User: How does an antibody grip a surface where basic side chains, an acidic loop and a hydrophobic patch all need different partners? The target is the cyclin-dependent kinases regulatory subunit, and the binder is an Fv, numbered sequentially along each chain.

Target: MGEDEGSKQIYYSDKYFDEQYEYRHVTLPRELLKQVPKTHLMSEEEWRSLGVQQSLGWVHYMIHEPEPHILLFRRPLSKDEQK

Starting design: VH: EVTLKESGPALVKPTQTLTLTCTFSGFSLSEPLVGVGWIRQPPGKALEWLANIFGSGAKHYNPSLKNRLTISKDTSKNQVVLTMTNMDPVDTATYYCARGLLSLHDVWGQGTMVTVSS VL: DIQMTQSPSSLSASVGDRVTITCLASEDIDELLAWYQQKPGKAPKLLIYAASTLQSGVPSRFSGSGSGTDYTLTISSLQPEDFATYYCQQLADRPLTFGGGTKVEIK

Predicted structure:
Amino acid sequence: MGEDEGSKQIYYSDKYFDEQYEYRHVTLPRELLKQVPKTHLMSEEEWRSLGVQQSLGWVHYMIHEPEPHILLFRRPLSKDEQK
Amino acid sequence: EVTLKESGPALVKPTQTLTLTCTFSGFSLSEPLVGVGWIRQPPGKALEWLANIFGSGAKHYNPSLKNRLTISKDTSKNQVVLTMTNMDPVDTATYYCARGLLSLHDVWGQGTMVTVSS
Amino acid sequence: DIQMTQSPSSLSASVGDRVTITCLASEDIDELLAWYQQKPGKAPKLLIYAASTLQSGVPSRFSGSGSGTDYTLTISSLQPEDFATYYCQQLADRPLTFGGGTKVEIK
Repeated sequence: MGEDEGSKQIYYSDKYFDEQYEYRHVTLPRELLKQVPKTHLMSEEEWRSLGVQQSLGWVHYMIHEPEPHILLFRRPLSKDEQK
Repeated sequence: EVTLKESGPALVKPTQTLTLTCTFSGFSLSEPLVGVGWIRQPPGKALEWLANIFGSGAKHYNPSLKNRLTISKDTSKNQVVLTMTNMDPVDTATYYCARGLLSLHDVWGQGTMVTVSS
Repeated sequence: DIQMTQSPSSLSASVGDRVTITCLASEDIDELLAWYQQKPGKAPKLLIYAASTLQSGVPSRFSGSGSGTDYTLTISSLQPEDFATYYCQQLADRPLTFGGGTKVEIK
């Protein structure tokens, strides 16, 4: 019977920022580890197919090689947000 | 030249609260994915992960010790503090802090030995 | 919790020998594994992450391999400075558990 629903949840970090971008990281549950590419950045279609739900414009911009199931996202800030 | 150094009491009595400070240089907790973790090692035994804290403010605890552990940071001082309540002689160990790149601990402090004894 | 079973618990070998240390995970950890070296009285030092990727500055005689639940650290030609205890650690799920360690003694 294993684990409750908490072990199946995708974790979304709070957002963080530099001058040009907003960022977040998304941690996939263990059940999805084998579906994560370790050698290429995922397209929007690919990471949505893993169940990641977020608004438009997010780009999987970097692979953290020791933990590739922790997906690193960014998107450009709007002009209002760049202040 | 990333360095970390643990400080705190060498001797703690049973039931007391242990407070350890990790003071580091060569990196900053202003980076959200960079963190500091705590790991302990009882004499002659294996390593045990205790907690991580990240620049984002996220905190992760070993579930077996969650009720006893509190981790916090002071980014401006380059310090991370671990508090562990209700100490027992089985908690006697060397306590390490380490820089985390997410969960990976790539640079470790020298460790500080904490003995729990009456 | 994911348990890491490391073997052997200790071994003795001669300079120049090929040394193999294994870690078995209780569940598939998908290569989310690190290896550490710890010399007596010193802090652990990261050798390998992602099961097979060598950390910068680590001698090439160290290598890691494995998949699923079975992982191996190999020292291709043991040197006197390799006397140490070696630990694996899984990064797949919290708590981030370590193996019990393998003590390598050099004759």

Expert: It divides the work. Light-chain carboxylates meet target Arg30, Lys34 and Lys38, CDR-H3 lies against the loop carrying target Glu67, and CDR-H1 covers target Tyr16, His25 and Leu72. All structures and outcomes here are predicted, not measured.

User: What happens with heavy-chain Pro32Gly + His60Leu?

Expert: Pro32 rests on target Tyr16, while His60 has no steady partner. Predicted affinity decreases, and the starting design stays. The variant has no reliable pose. Glycine may loosen CDR-H1 and remove packing surface, but the two mutations cannot be separated.

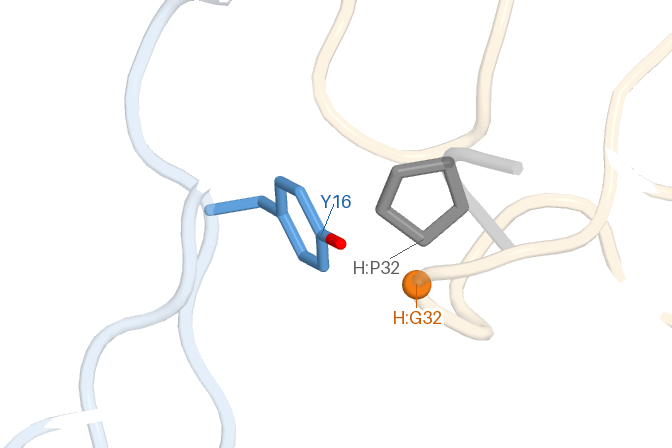
Heavy-chain Pro32Gly beside target Tyr16, with the old side chain gray, the new one orange and the target's residues blue. Dashes in these pictures mark polar contacts in a single prediction; the discussion ignores those that don't recur across predictions.

User: And heavy-chain Leu33Gln + light-chain Tyr49Phe?

Expert: Heavy-chain Leu33 sits against target Tyr16, His25 and Leu72, and framework Tyr49 against target Pro66. The pair decreases predicted affinity and is dropped. No dependable pose emerges, though a polar amide plausibly suits that largely hydrophobic patch less than leucine does. The lost tyrosine hydroxyl could also matter.

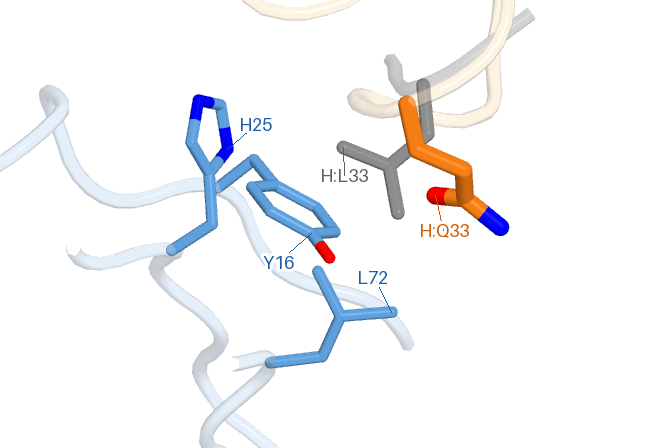
Heavy-chain Leu33Gln with target Tyr16, His25 and Leu72.

User: What does light-chain Leu32Ile do?

Expert: This CDR-L1 leucine touches target Leu33, Pro68 and His69. Predicted affinity increases greatly, making this the best design so far. Isoleucine keeps those partners and adds target Glu67. Two hydrogen bonds also appear, from light-chain Thr53 to target Glu65 and from the light-chain Ala92 backbone to target His69. Branching nearer the backbone probably lets the light chain settle more snugly against the target loop.

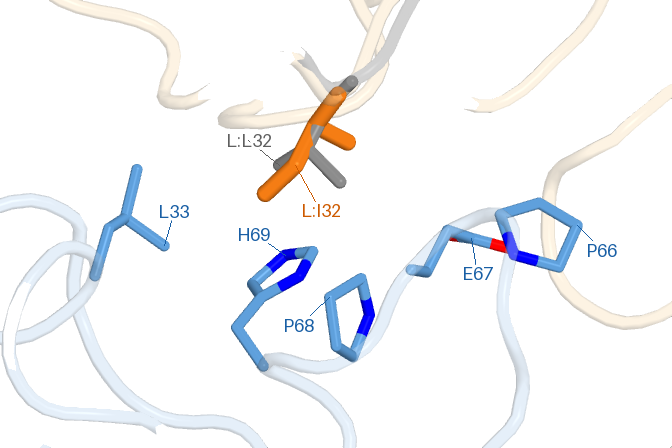
Light-chain Leu32Ile with target Leu33, Glu67, Pro68 and His69.

User: With Ile32 carried forward, what about heavy-chain His60Lys?

Expert: His60, in CDR-H2, now grazes target Asp4. Predicted affinity is essentially unchanged, so histidine stays. Lysine lies against target Tyr11, apparently a peripheral contact worth little.

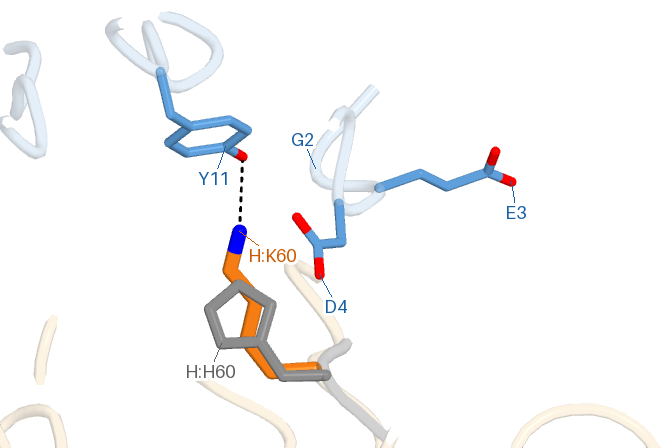
Heavy-chain His60Lys near target Asp4 and Tyr11.

User: How does light-chain Ile32Leu + Thr53Asn fare?

Expert: Ile32 contacts target Leu33 and Glu67 through His69, and Thr53 in CDR-L2 hydrogen-bonds to target Glu65. There is a large decrease in predicted affinity, with no trustworthy pose, and neither mutation is kept. Undoing the isoleucine likely explains much of this, given its effect alone, though asparagine may add to the loss.

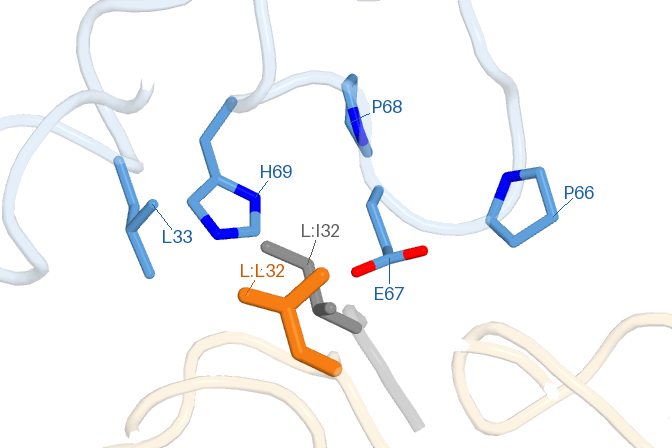
Light-chain Ile32Leu with target Leu33 and Pro66 through His69.

User: What about heavy-chain Ser103Arg + light-chain Asp30Leu?

Expert: Ser103 in CDR-H3 hydrogen-bonds to target Glu67 through both backbone and side chain. Asp30 in CDR-L1 touches target Leu33, forms salt bridges with target Lys34 and Lys38, and makes a backbone hydrogen bond to the latter. Predicted affinity decreases sharply, and the pair is discarded. The complex cannot be placed with confidence. Arginine may be too bulky despite its complementary charge, and leucine cannot form salt bridges.

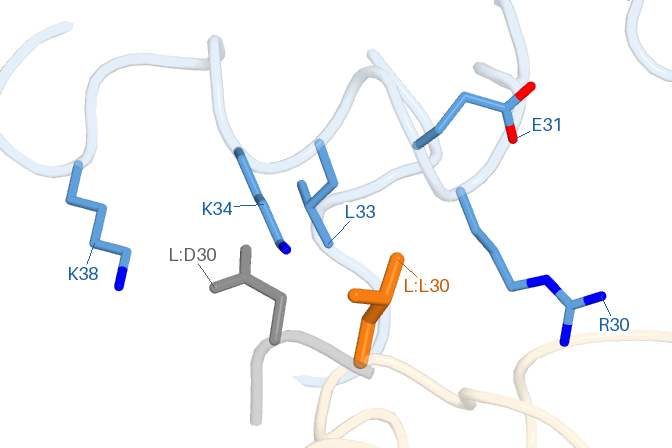
Light-chain Asp30Leu with target Leu33, Lys34 and Lys38.

User: And the step with heavy-chain Leu102Phe + light-chain Leu91Lys?

Expert: Leu102 in CDR-H3 nestles against target His64 and Ile70, and Leu91 in CDR-L3 against target Glu67. This step greatly decreases predicted affinity, so both leucines remain. Without a reliable pose, the reasons are conjecture: the ring may crowd its neighbours, or burying lysine may cost more than the nearby glutamate repays.

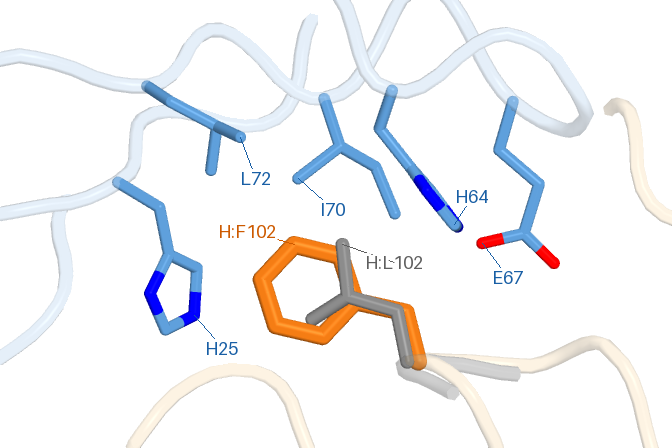
Heavy-chain Leu102Phe with target His25, His64 and Ile70.

User: What does light-chain Asp30Tyr do alone?

Expert: Asp30 bridges target Lys34 and Lys38. Predicted affinity decreases, and aspartate is retained. Tyrosine preserves the packing and the backbone hydrogen bond but loses both salt bridges, and the bridge from light-chain Asp28 to target Lys34 goes too. That suggests the charge itself matters here.

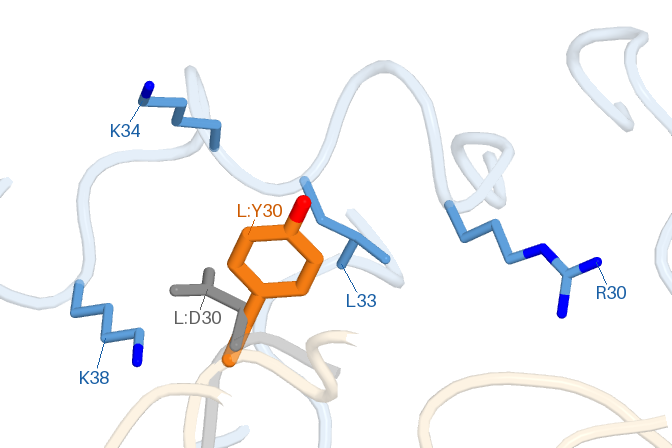
Light-chain Asp30Tyr with target Leu33, Lys34 and Lys38.

User: How about light-chain Tyr49Ile + Leu91Phe?

Expert: Tyr49 now covers target Glu65 and Pro66, while Leu91 touches target Glu67. The result is a decrease in predicted affinity, so neither carries forward. Isoleucine reaches only Pro66, and phenylalanine touches Pro66 and Glu67. Light-chain Asp28 and Ala92 gain contacts with target Arg30, but light-chain Asp30 loses its bonds to target Lys38 and its packing against target Lys34. The light chain seems to shift at a net cost.

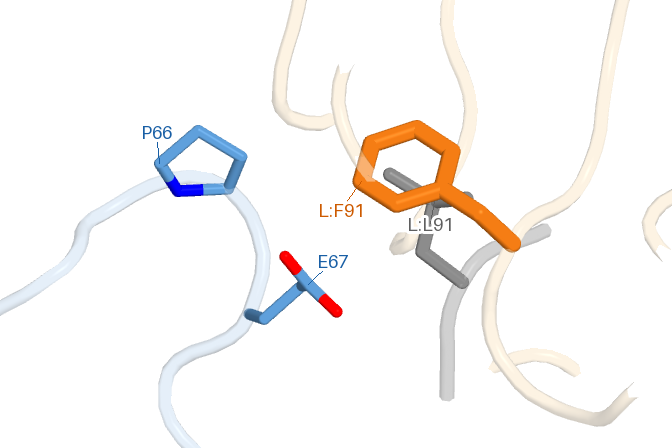
Light-chain Leu91Phe with target Pro66 and Glu67.

User: What comes of heavy-chain Leu104Phe + light-chain Asp30Gly?

Expert: Leu104 in CDR-H3 leans on target Pro66, and Asp30 holds the two target lysines. Predicted affinity decreases steeply, no convincing pose forms, and the pair is set aside. Losing the carboxylate fits the other Asp30 results, although the larger ring may also contribute.

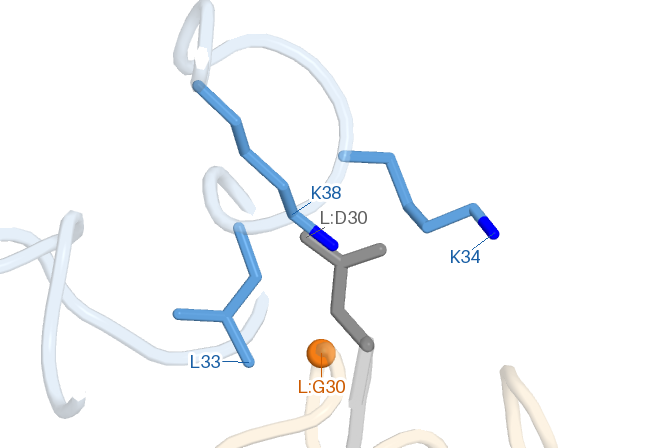
Light-chain Asp30Gly, laid onto the earlier design's pose, with target Leu33, Lys34 and Lys38.

User: And heavy-chain Leu33Met + light-chain Glu27Tyr?

Expert: Heavy-chain Leu33 contacts target Tyr16, His25 and Leu72, while Glu27 in CDR-L1 lies against target Arg30 and forms a salt bridge with it. Predicted affinity increases, and this becomes the best design so far. Methionine keeps Leu72 but trades the other two for target Met62 and His64. Tyrosine stays against Arg30 without the salt bridge. Aromatic rings often pair well with arginine, but either mutation could be responsible.

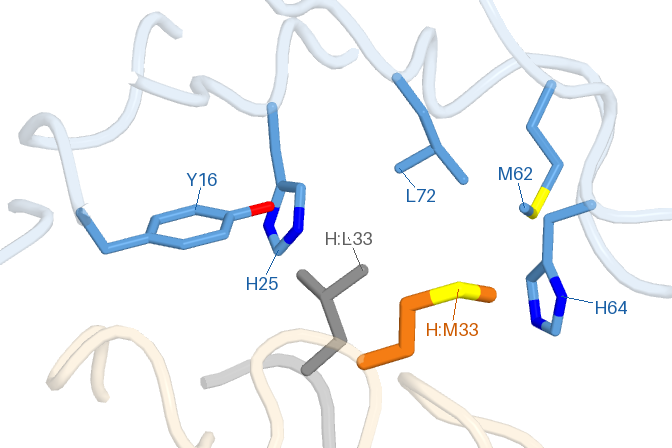
Heavy-chain Leu33Met with target Tyr16, His25, Met62, His64 and Leu72.

User: From there, what about heavy-chain Ser56Asn + light-chain Tyr27Asp?

Expert: Ser56 in CDR-H2 just brushes target Tyr16, and Tyr27 rests on target Arg30. Together the mutations decrease predicted affinity and are dropped. Yet asparagine hydrogen-bonds to target Ser13 and the target Asp14 backbone and packs against Tyr16, while aspartate forms a salt bridge with Arg30. These contacts do not explain the loss, though new polar bonds may scarcely repay the water they displace.

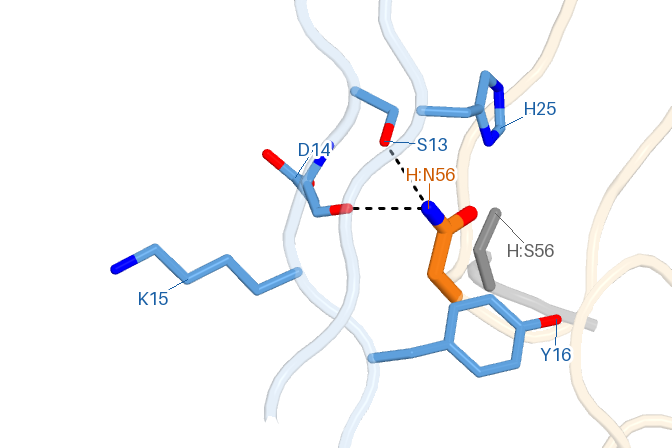
Heavy-chain Ser56Asn with target Ser13, Asp14 and Tyr16.

User: What happens with light-chain Asp28Gln + Asp93Gln?

Expert: Both aspartates form salt bridges, Asp28 in CDR-L1 with target Lys34 and Asp93 in CDR-L3 with target Arg30. Predicted affinity decreases, so both stay. The glutamines still touch those partners, and Gln93 hydrogen-bonds to Arg30, but neutral amides probably substitute poorly for the charges. Light-chain Ile2 and Asp30 also lose packing against Arg30 and Lys34, respectively.

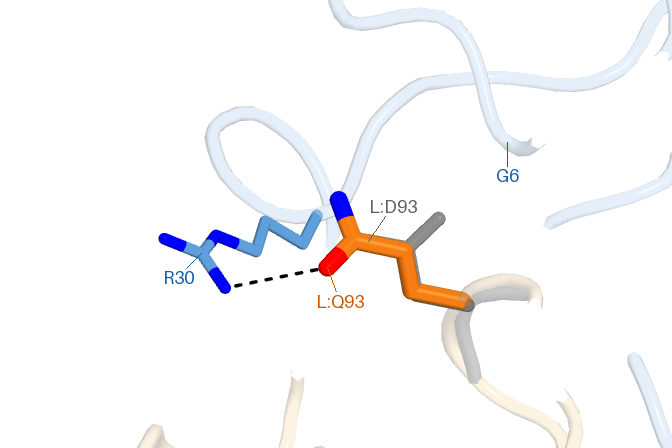
Light-chain Asp93Gln with target Gly6 and Arg30.

User: How does heavy-chain His60Gly + light-chain Asp28Glu fare?

Expert: His60 skims target Tyr11, and Asp28 pairs with target Lys34. This step decreases predicted affinity and is not kept. Glycine has no steady contact, and glutamate preserves the salt bridge, but light-chain Asp30 and Tyr49 lose packing against target Lys34 and Glu65, respectively. The longer acid may nudge the light chain, or glycine may destabilize CDR-H2.

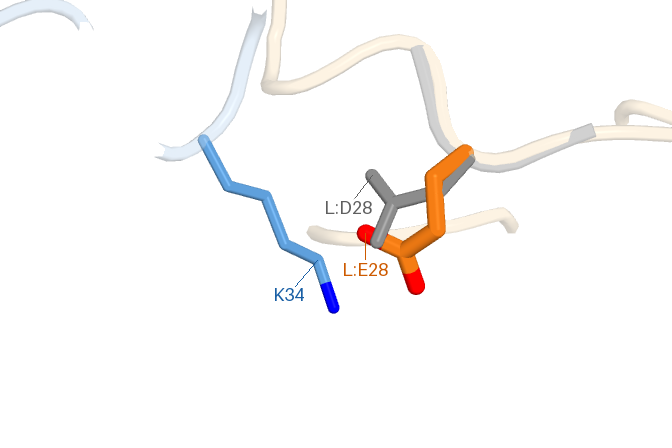
Light-chain Asp28Glu with target Lys34.

User: What about heavy-chain Met33Leu + Phe54Leu?

Expert: Met33 touches target Met62, His64 and Leu72, while Phe54 in CDR-H2 has no consistent partner. An increase in predicted affinity makes this the best design so far. The restored leucine returns to target Tyr16, His25 and Leu72, and Leu54 grazes His25. Heavy-chain His60 and Leu101 gain packing against target Tyr11 and His64, respectively. A smaller residue at 54 may let the heavy chain seat closer, but no variant tests it alone.

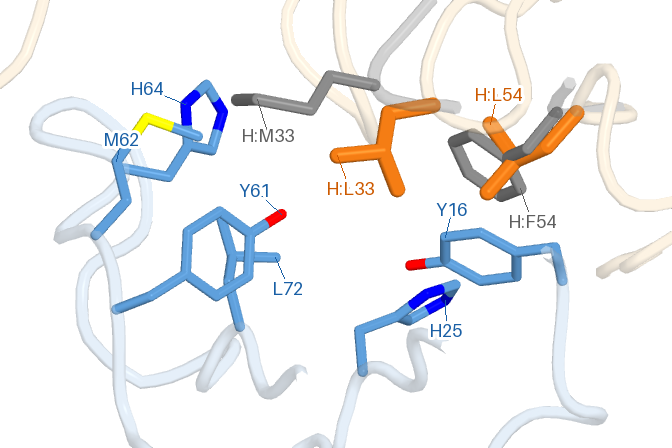
Heavy-chain Met33Leu + Phe54Leu with target Tyr16, His25, Met62, His64 and Leu72.

User: And light-chain Glu31Gly + Asp93Glu?

Expert: Light-chain Glu31, in CDR-L1, forms a salt bridge with target Lys38, and Asp93 now bridges target Lys8 and Arg30. Predicted affinity holds about level, so the pair is not adopted. Glycine makes no steady contact, Glu93 keeps only the Arg30 bridge, and light-chain Asp30 loses its backbone bond to Lys38. These lost contacts may be too exposed to contribute much.

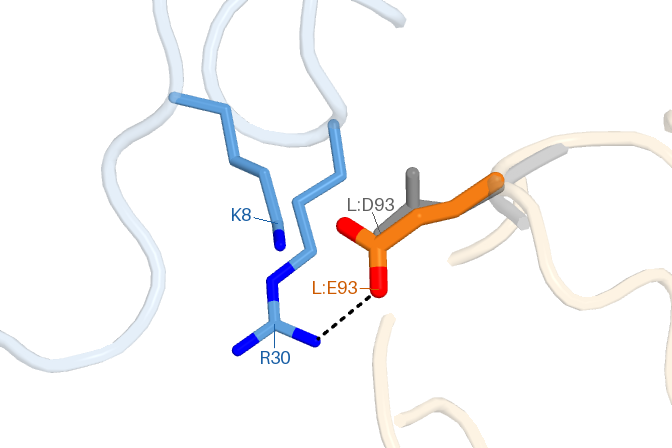
Light-chain Asp93Glu with target Lys8 and Arg30.

User: Which design is best overall?

Expert: It carries heavy-chain Phe54Leu and light-chain Glu27Tyr + Leu32Ile. Its predicted affinity is far above the starting design's, and its interface is modelled with confidence.

Final design: VH: EVTLKESGPALVKPTQTLTLTCTFSGFSLSEPLVGVGWIRQPPGKALEWLANILGSGAKHYNPSLKNRLTISKDTSKNQVVLTMTNMDPVDTATYYCARGLLSLHDVWGQGTMVTVSS VL: DIQMTQSPSSLSASVGDRVTITCLASYDIDEILAWYQQKPGKAPKLLIYAASTLQSGVPSRFSGSGSGTDYTLTISSLQPEDFATYYCQQLADRPLTFGGGTKVEIK

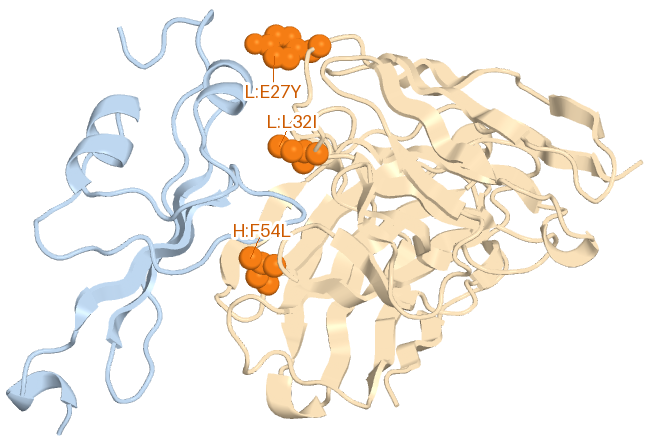
The whole final complex, with the target pale blue, the binder pale orange and side chains that differ from the start as orange spheres.

User: So what does this target want from a binder?

Expert: The predictions most clearly favor isoleucine over leucine at light-chain 32, between target Leu33 and the Glu67 loop. They also favor aspartate at light-chain 30, facing target Lys34 and Lys38. Evidence from paired mutations is less certain, but supports aspartate at light-chain 28 and either acid at 93. Tyrosine at light-chain 27 is compatible with target Arg30, and the charge at light-chain 31 looks dispensable.

Around the target's acidic loop, the favored design keeps heavy-chain Leu102, Ser103 and Leu104, with light-chain Tyr49, Thr53 and Leu91. On the hydrophobic patch it keeps heavy-chain Pro32 and Leu33, with leucine nearby at 54.

The predictions argue against neutralizing the aspartates that face the target's basic residues and, more tentatively, against a polar residue at heavy-chain 33 or bulky or positive replacements at heavy-chain 102 to 104 and light-chain 91. They favor close fit and well-placed charge over simply adding hydrogen bonds.